# Varying a minibinder against a Bacteroidota sigma factor sensor

How can a small helical protein cover a surface where oily side chains lie among charged ones? This site on the target, a sensor of an ECF-type sigma factor from Bacteroidota, mixes leucines, isoleucines and aromatic rings with several carboxylates. Burying nonpolar surface generally pays, while taking water away from a charge is costly unless a polar partner replaces it.

Every structure and binding effect described here is computed, not measured.

Target sequence: MKKLLSILSIVFISTAIYAQSENDYLELARDVLKTEKKAAIAELMDLSETESTPFWEIYNEYQGKLYLVQNKRIAIIKDFADHFETLTDEKADQLWINAMAYAQEVLKLEKQYYKKFKKILPAGKAARFFQAENKIETMIDAQLALEIPLIETK

Starting binder, 64 residues with three helices: NWEEKKKKFFDELKELMLEYKEADEEKKKEIYKEMISKAYNLADQAPSKGAAIYILIIGILALQ

Co-folded model of the target and the binder:
């Protein structure tokens, strides 16, 4: 018992160290992407002085919530990758239901923040923001689609 | 062995991403190419197609 518990403790510590490297990279990479996207949005938006401060406050809030929603996309990708060669109908169904739920959460968040942006921007500028945001996200999604194979069936 | 290769890969990518933050546009392009190269090299060593898919998606997602 004592030797087995010691061996289990060593294995657990080693596994945590390996998982931390992946998580450290993901946090850093997502943070860099967030900064690059913010810079791109700043260049694409033609905000007046009075619009800028409230826009960036709402933008930062939106991005913080989007980051949490996007954790679900990463989890779905990992779950798909983990089960790719052993995929059952039940797992494929679960993955697709989860993918649809993720898309609904993103759309719900976008609807909420379109209303918030319209309180401090003309509707044209609020729509321009989401056009620019979605253009960037569409380019990211296209790159992911190139690397994500179709679910294999029987 | 695969877990050690992944750790080394993510540690190296983290270092490259830290360099990216401070780099000019030309250096950023070079860093992107190096990260892509490392991702494909590791994916070629993957023990399964799922592992290869994950490395490519996660390694490349941050580069676009």
């Amino acid at each position: 018992m004592k030797k087995l518990l010691s061996i289990l403790s060593i294995v657990f510590i080693s596994t945590a160290i390996y998982a931390q490297s992946e998580n450290d990279y993901l946090e850093l990479a997502r943070d860099v992407l967030k900064t690059e996207k913010k810079a791109a949005i700043a260049e694409l938006m033609d905000l007046s002085e009075t619009e800028s401060t409230p826009f960036w406050e709402i933008y930062n809030e939106y991005q913080g919530k989007l980051y949490l929603v996007q954790n679900k996309r990463i989890a779905i990708i990992k779950d798909f990758a983990d089960h790719f060669e052993t995929l059952t109908d039940e797992k494929a169904d679960q993955l697709w239901i989860n993918a649809m739920a993720y898309a609904q959460e993103v759309l719900k968040l976008e609807k909420q923040y379109y209303k918030k942006f319209k309180k401090i921007l003309p509707a044209g500028k609020a729509a321009r923001f989401f056009q620019a945001e979605n253009k960037i996200e569409t380019m990211i999604d296209a790159q992911l689609a190139l690397e994500i194979p179709l679910i294999e069936t029987k | 062995n695969w877990e050690e290769k992944k750790k080394k890969f993510f540690d190296e990518l983290k270092e490259l991403m830290l360099e990216y933050k401070e780099a000019d546009e030309e250096k950023k392009k070079e860093i992107y190419k190096e990260m892509i190269s490392k991702a494909y090299n590791l994916a070629d060593q993957a023990p399964s197609k799922g592992a290869a898919i994950y490395i490519l998606i996660i390694g490349i997602l941050a580069l676009q």

Each design is made from, and compared with, the parent, meaning the best design so far.

## M to W at position 35

Basically, M to W at position 35 pushes predicted binding downward. In binder helix 2, methionine rests against target Y25, whereas tryptophan hydrogen-bonds to it. Binder M17 gains contact with that tyrosine, and binder K14 stops packing against target D24. The bulky ring may disturb its neighbors more than a hydrogen bond can repay. The parent stays.

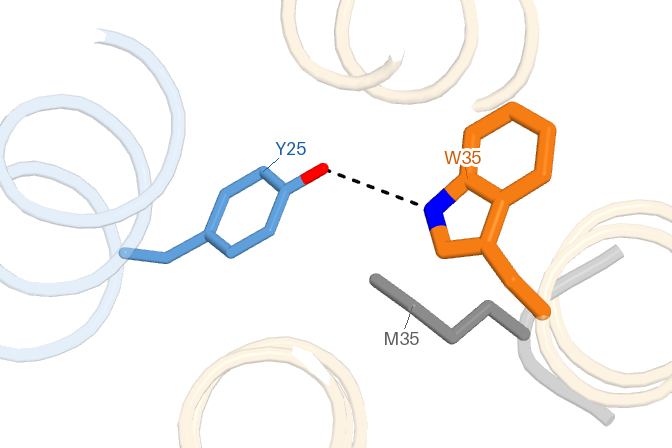
M to W at position 35 beside target Y25, with the old side chain gray, the new one orange and target residues blue. Only one of the repeated predictions is pictured each time, with dashes for its possible hydrogen bonds; some don't hold up in repeat predictions, and the text doesn't count them.

## K to T at position 7, S to Y at 48, I to W at 58

The predicted affinity conferred by these mutations trails that of the parent. Binder T7 keeps target Y18, loses I17 and makes a backbone hydrogen bond to S21. Binder Y48 takes over packing against target E85 from binder K49. Binder W58 keeps target L26, reaches I74 and K78, and hydrogen-bonds to E22. The added contacts do not explain the decline, and all three mutations are dropped.

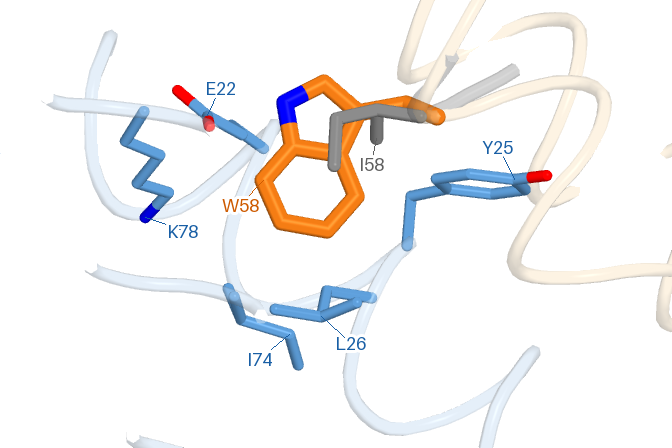
I to W at position 58 among target E22, L26, I74 and K78.

## L to M at position 61, A to L at 62

With this pair of loop mutations, the modelled interaction is essentially undisturbed. Binder M61 retains target L144 and adds I74, while position 62 trades target A29 for R30. Binder Y54 loses target A81. Gains and losses may cancel, and the parent stands.

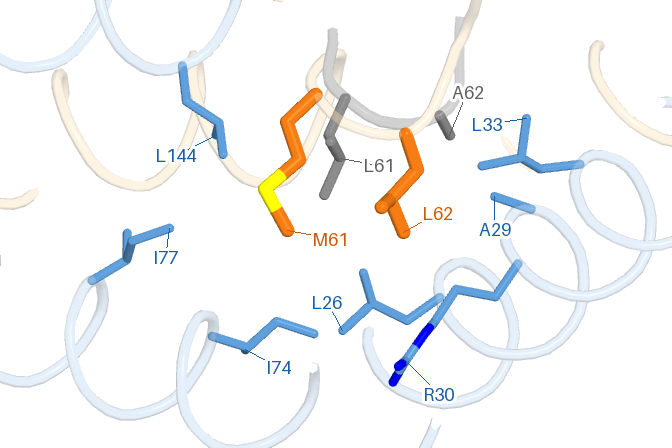
L to M at position 61 and A to L at 62, near target A29, R30, I74 and L144.

## K to Y at position 49

The variant with K to Y at position 49 shows reduced predicted binding and is set aside. In helix 3, either residue contacts target F84 and E85 and makes a backbone hydrogen bond to E85. Elsewhere, binder K7 loses target I17 and binder Y20 loses target E36. Lysine's positive charge plausibly suits this acidic neighborhood better than a neutral ring does.

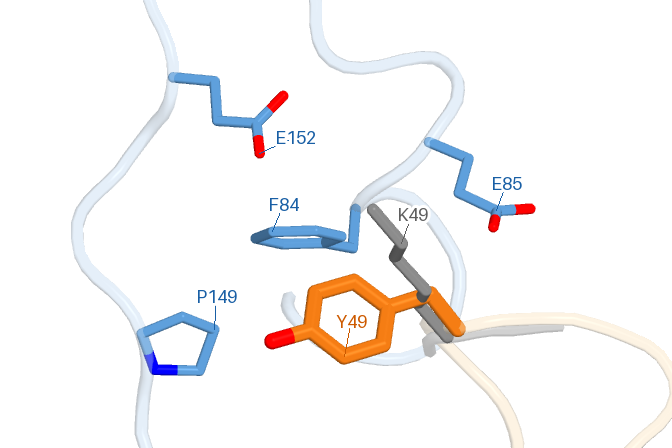
K to Y at position 49 beside target F84, E85, P149 and E152.

## E to F at position 3, Y to L at 40, I to P at 58

Predicted consequence of these mutations: greatly weakened binding. In the parent, binder E3 touches target Y18, binder Y40 hydrogen-bonds to target E147, and binder I58 meets target L26. The variant cannot be placed reliably on the target and is discarded. Proline may disrupt helix 3, and leucine lacks tyrosine's hydroxyl, but neither effect is isolated.

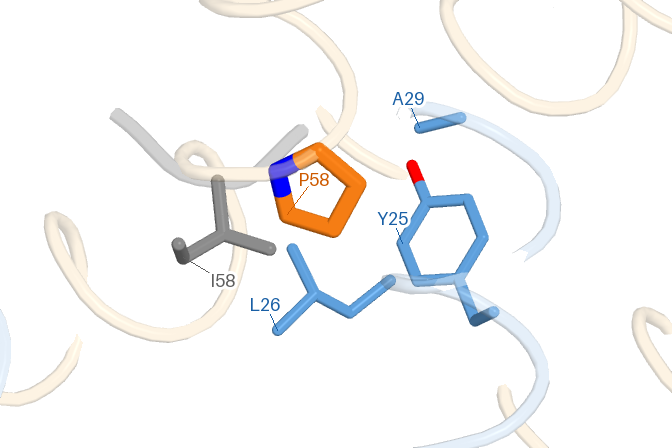
I to P at position 58 near target Y25, L26 and A29.

## F to R at position 10, D to S at 11, S to R at 48

Basically, this trio pushes predicted binding far downward. The parent's F10 lies across target S21, E22 and Y25, its D11 hydrogen-bonds to target S21, and its S48 only grazes target E85. No dependable arrangement emerges for the variant, so lost helix 1 anchoring is only a plausible explanation. The parent is retained.

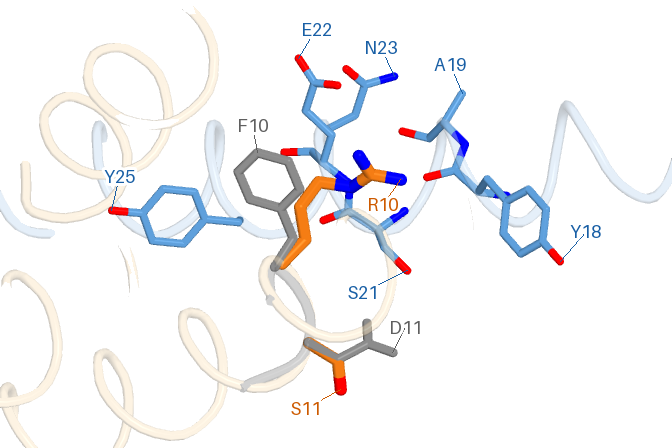
F to R at position 10 and D to S at 11, laid onto the parent's pose near target S21, E22 and Y25.

## A to P at position 62

The computed affinity conferred by A to P at position 62 exceeds that of the parent. Both residues touch target A29, so the contacts offer no explanation. Proline restricts backbone motion and may steady the loop after helix 3, lowering the cost of ordering it against the target. This design becomes the parent.

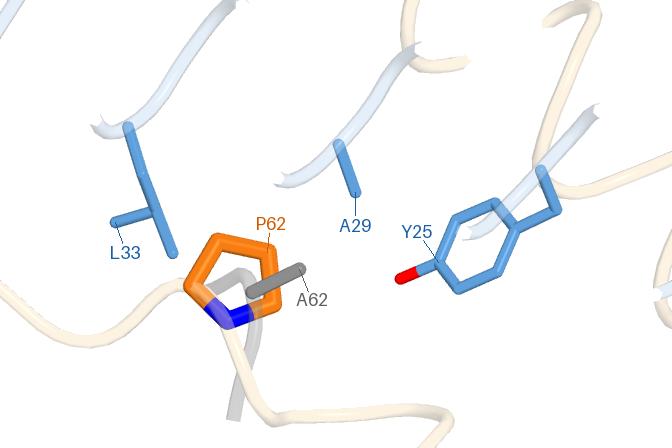
A to P at position 62 beside target Y25, A29 and L33.

## K to F at position 21, I to V at 57, I to M at 58

Under these mutations, the predicted interaction is about as strong as before. Binder position 21 gives up target V32, and the shorter V57 keeps target I77 but loses E147 and I148. Binder M58 keeps target L26 and adds packing and a backbone hydrogen bond with Y25, while binder G59 loses its own bond to that tyrosine. Binder Y54 also loses target A81. None is carried forward.

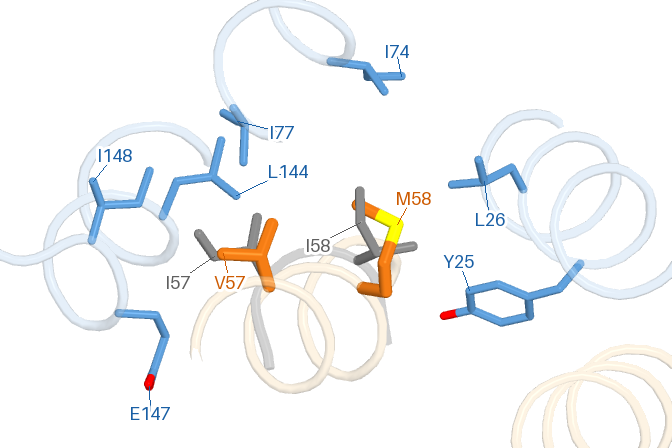
I to V at position 57 and I to M at 58, near target Y25, L26, I77 and I148.

## L to N at position 63

The variant with L to N at position 63 shows practically unchanged predicted binding. Leucine only brushes target Q143, and asparagine only brushes target I140 and Q143. Such a loosely engaged loop position apparently accepts either oily or polar character. Leucine stays.

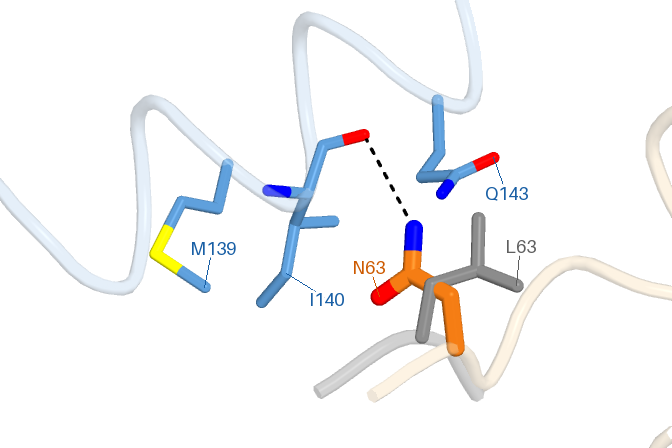
L to N at position 63 near target M139, I140 and Q143.

## G to I at position 50

Expected consequence of G to I at position 50: sharply weakened binding. Glycine in helix 3 scarcely meets target A81 and F84, whereas isoleucine presses against both and P149. Binder I53 and L61 gain contacts too, but binder K49 loses target F84 and E85, backbone hydrogen bond included. The branched side chain probably wedges this end of the helix away. Glycine is kept.

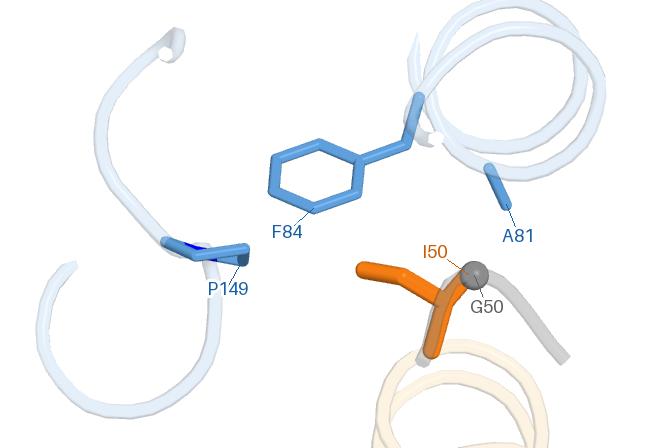
G to I at position 50 beside target A81, F84 and P149.

## K to F at position 14

Basically, K to F at position 14 pushes modelled binding upward. The helix 1 lysine forms a salt bridge with target D24. Phenylalanine forfeits that bridge but still lies against D24 and also covers target L28. An exposed ion pair competes with water, so covering the leucine may be worth more. F14 joins the parent.

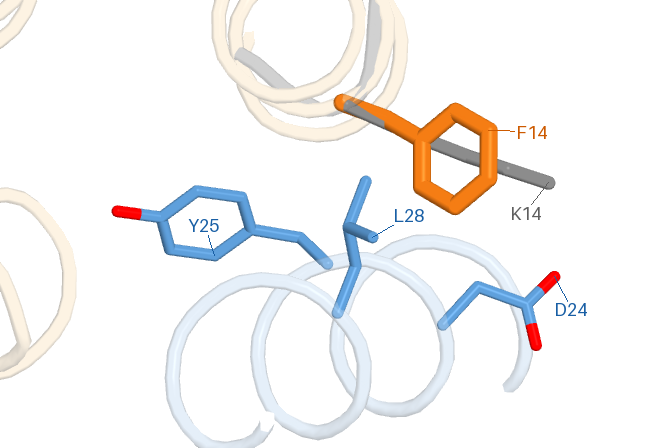
K to F at position 14 beside target D24, Y25 and L28.

## L to Q at position 13, Q to I at 64

The predicted affinity conferred by this pair roughly equals that of the parent. Binder Q13 contacts target Y25, as leucine does. At the binder's terminus, isoleucine replaces faint contacts with target L33, I140 and Q143 by firmer packing against Q143. Neither mutation is adopted here.

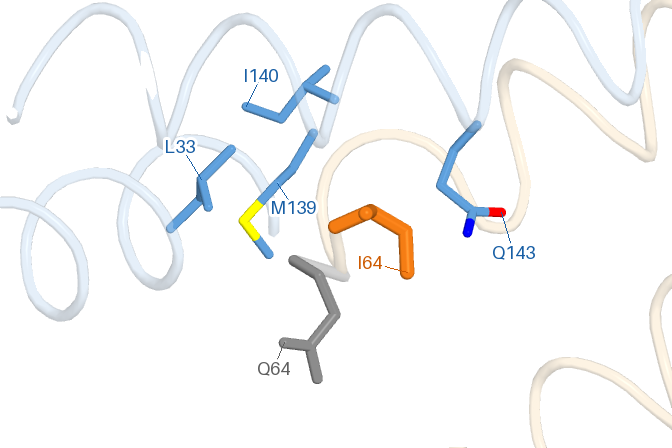
Q to I at position 64 near target L33, I140 and Q143.

## L to Y at position 13

After L to Y at position 13, the computed strength of the interaction is largely undisturbed. Tyrosine inherits leucine's contact with target Y25, while binder G59 loses its backbone hydrogen bond there. An aromatic ring seems to offer no net advantage at this helix 1 position, and the parent stands.

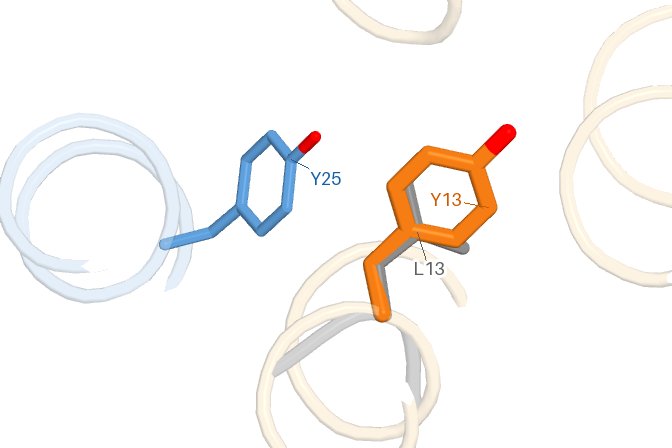
L to Y at position 13 beside target Y25.

## K to Y at position 7

The variant with K to Y at position 7 shows about the same predicted binding. Lysine touches target Y18 in this parent. Tyrosine adds target I17 and S21, with a backbone hydrogen bond to S21, but binder D11 loses its bond to that serine. The exchange appears even, so lysine remains.

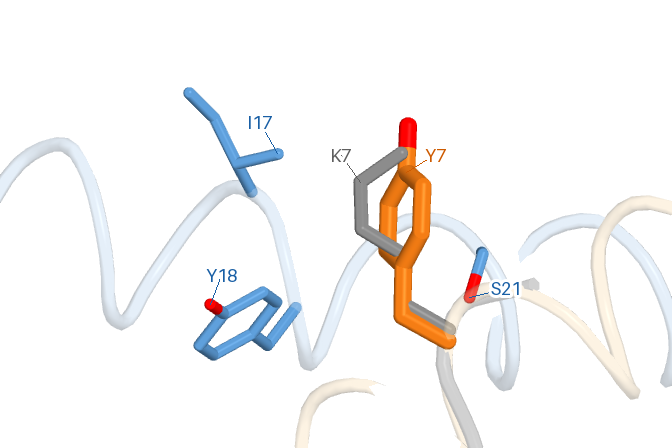
K to Y at position 7 beside target I17, Y18 and S21.

## F to M at position 14, L to D at 18, G to E at 59

Modelled consequence of these mutations: much weaker binding. Binder M14 keeps target D24 and L28 and adds Y25. However, binder D18 nearly loses target L28, and binder E59 lacks glycine's backbone hydrogen bond to target Y25. Binder E25 also comes near the like-charged target E36. Despite some new packing elsewhere, adding carboxylates to this oily, acidic surface probably costs too much. The set is dropped.

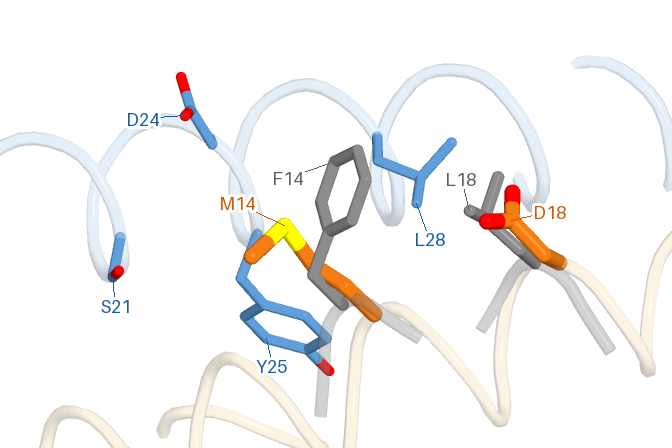
F to M at position 14 and L to D at 18, near target D24, Y25 and L28.

## Y to W at position 54, I to T at 57

Basically, these helix 3 mutations push predicted binding upward. Binder W54 preserves the hydrogen bond to target E22 and the contact with K78, exchanging A81 for I74 and I77. Binder T57 keeps target I77, E147 and I148. Nearby, binder I53 and L56 gain contacts, L61 loses target L144, and P62 shifts from target A29 to I140. Indole may suit this spot by pairing a hydrogen bond donor with a broad nonpolar face, though neither mutation is tested alone. Both enter the parent.

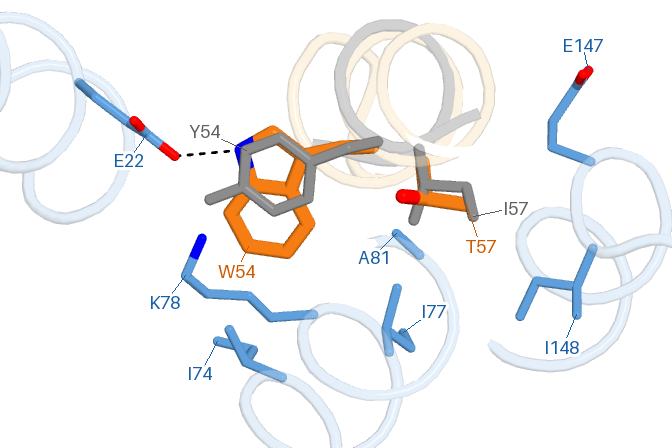
Y to W at position 54 and I to T at 57, among target E22, I74, I77, K78 and I148.

## Y to H at position 20, T to L at 57

The expected affinity conferred by this pair trails that of the parent. Binder H20 keeps target V32 and adds E36, while binder L57 adds target L144. Elsewhere, binder E4, W54 and L56 lose target Y18, I74 and E147, respectively. Leucine may crowd its neighbors, or histidine may cover the valine less well. The parent is unchanged.

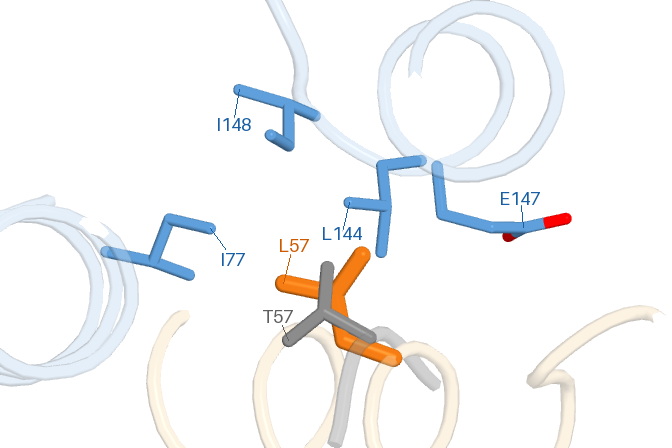
T to L at position 57 among target I77, L144, E147 and I148.

## L to Q at position 13, M to L at 17, L to P at 61

Due to these mutations, the predicted interaction is reinforced. Binder Q13 still meets target Y25, and binder L17 keeps target Y25, L28 and A29 but loses V32. Position 61 only skims the target before and after. Binder M35 loses target Y25, and binder W54 loses target I74. The contacts do not explain the gain, although a second proline might stiffen the loop. All three are carried forward.

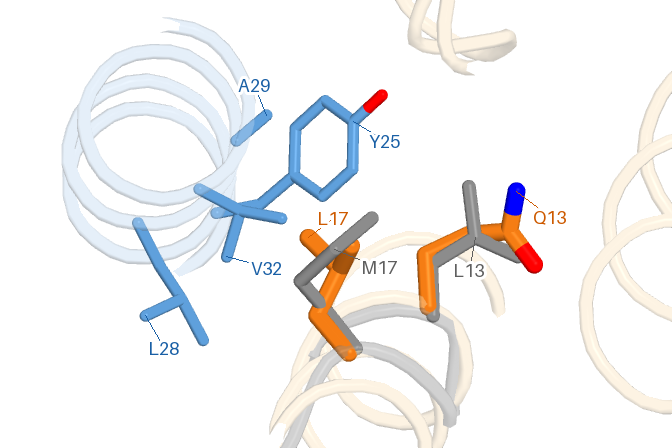
M to L at position 17 and L to Q at 13, near target Y25, L28, A29 and V32.

## F to K at position 10

The variant with F to K at position 10 shows greatly reduced predicted binding. Phenylalanine spans target S21, E22 and Y25, while lysine keeps only Y25. Binder K7 also loses target I17 and Y18, and binder D11 loses its hydrogen bond to target S21. The ring appears to seat this whole stretch of helix 1, so it stays.

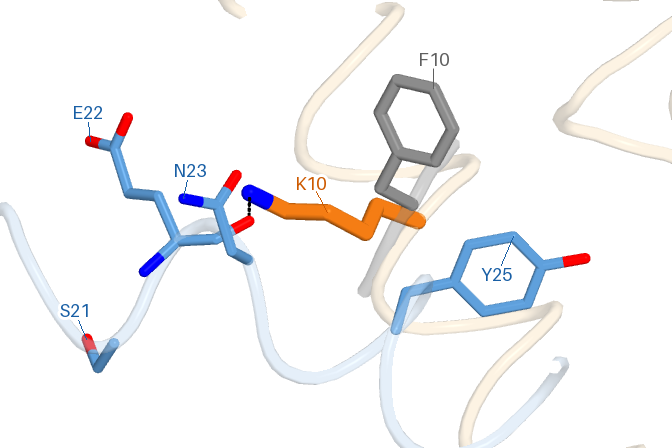
F to K at position 10 beside target S21, E22 and Y25.

## The resulting binder

The best design overall carries Q13, F14, L17, W54, T57, P61 and P62. Its predicted binding is far better than that of the start, and its interface is modelled with confidence.

Final sequence: NWEEKKKKFFDEQFELLLEYKEADEEKKKEIYKEMISKAYNLADQAPSKGAAIWILTIGIPPLQ

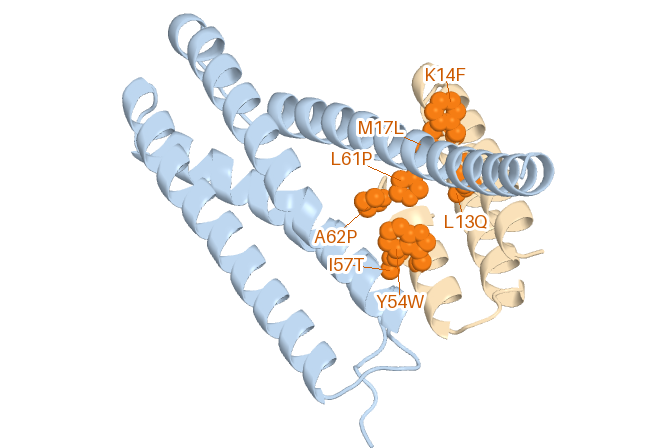
The final complex, with the target pale blue, the binder pale orange and side chains that differ from the start as orange spheres.

## What this target wants

Along binder helix 1, the predictions favor nonpolar cover for target Y25, L28 and A29: aromatic rings at positions 10 and 14, and aliphatic side chains at 17 and 18. Binder position 13 accepts leucine, glutamine or tyrosine.

On binder helix 3, they favor lysine at 49 near target E85 and E152, glycine at 50, and W54 together with the small, branched T57. Binder I53 covers target F84 and P149, and binder G59 makes a backbone hydrogen bond to target Y25. The following loop favors proline at 62, and possibly at 61. Binder D11, K28 and Y40 supply polar partners for target S21, E36 and E147, though none is tested alone.

The predictions argue against lysine at binder position 10, tryptophan at 35, tyrosine at 49 and bulk at 50. Proline at 58 and acids at 18 and 59 are suspect, on evidence from combined mutations only. Extra contacts alone do not ensure better predicted binding, so weigh what a new side chain touches against what its neighbors lose.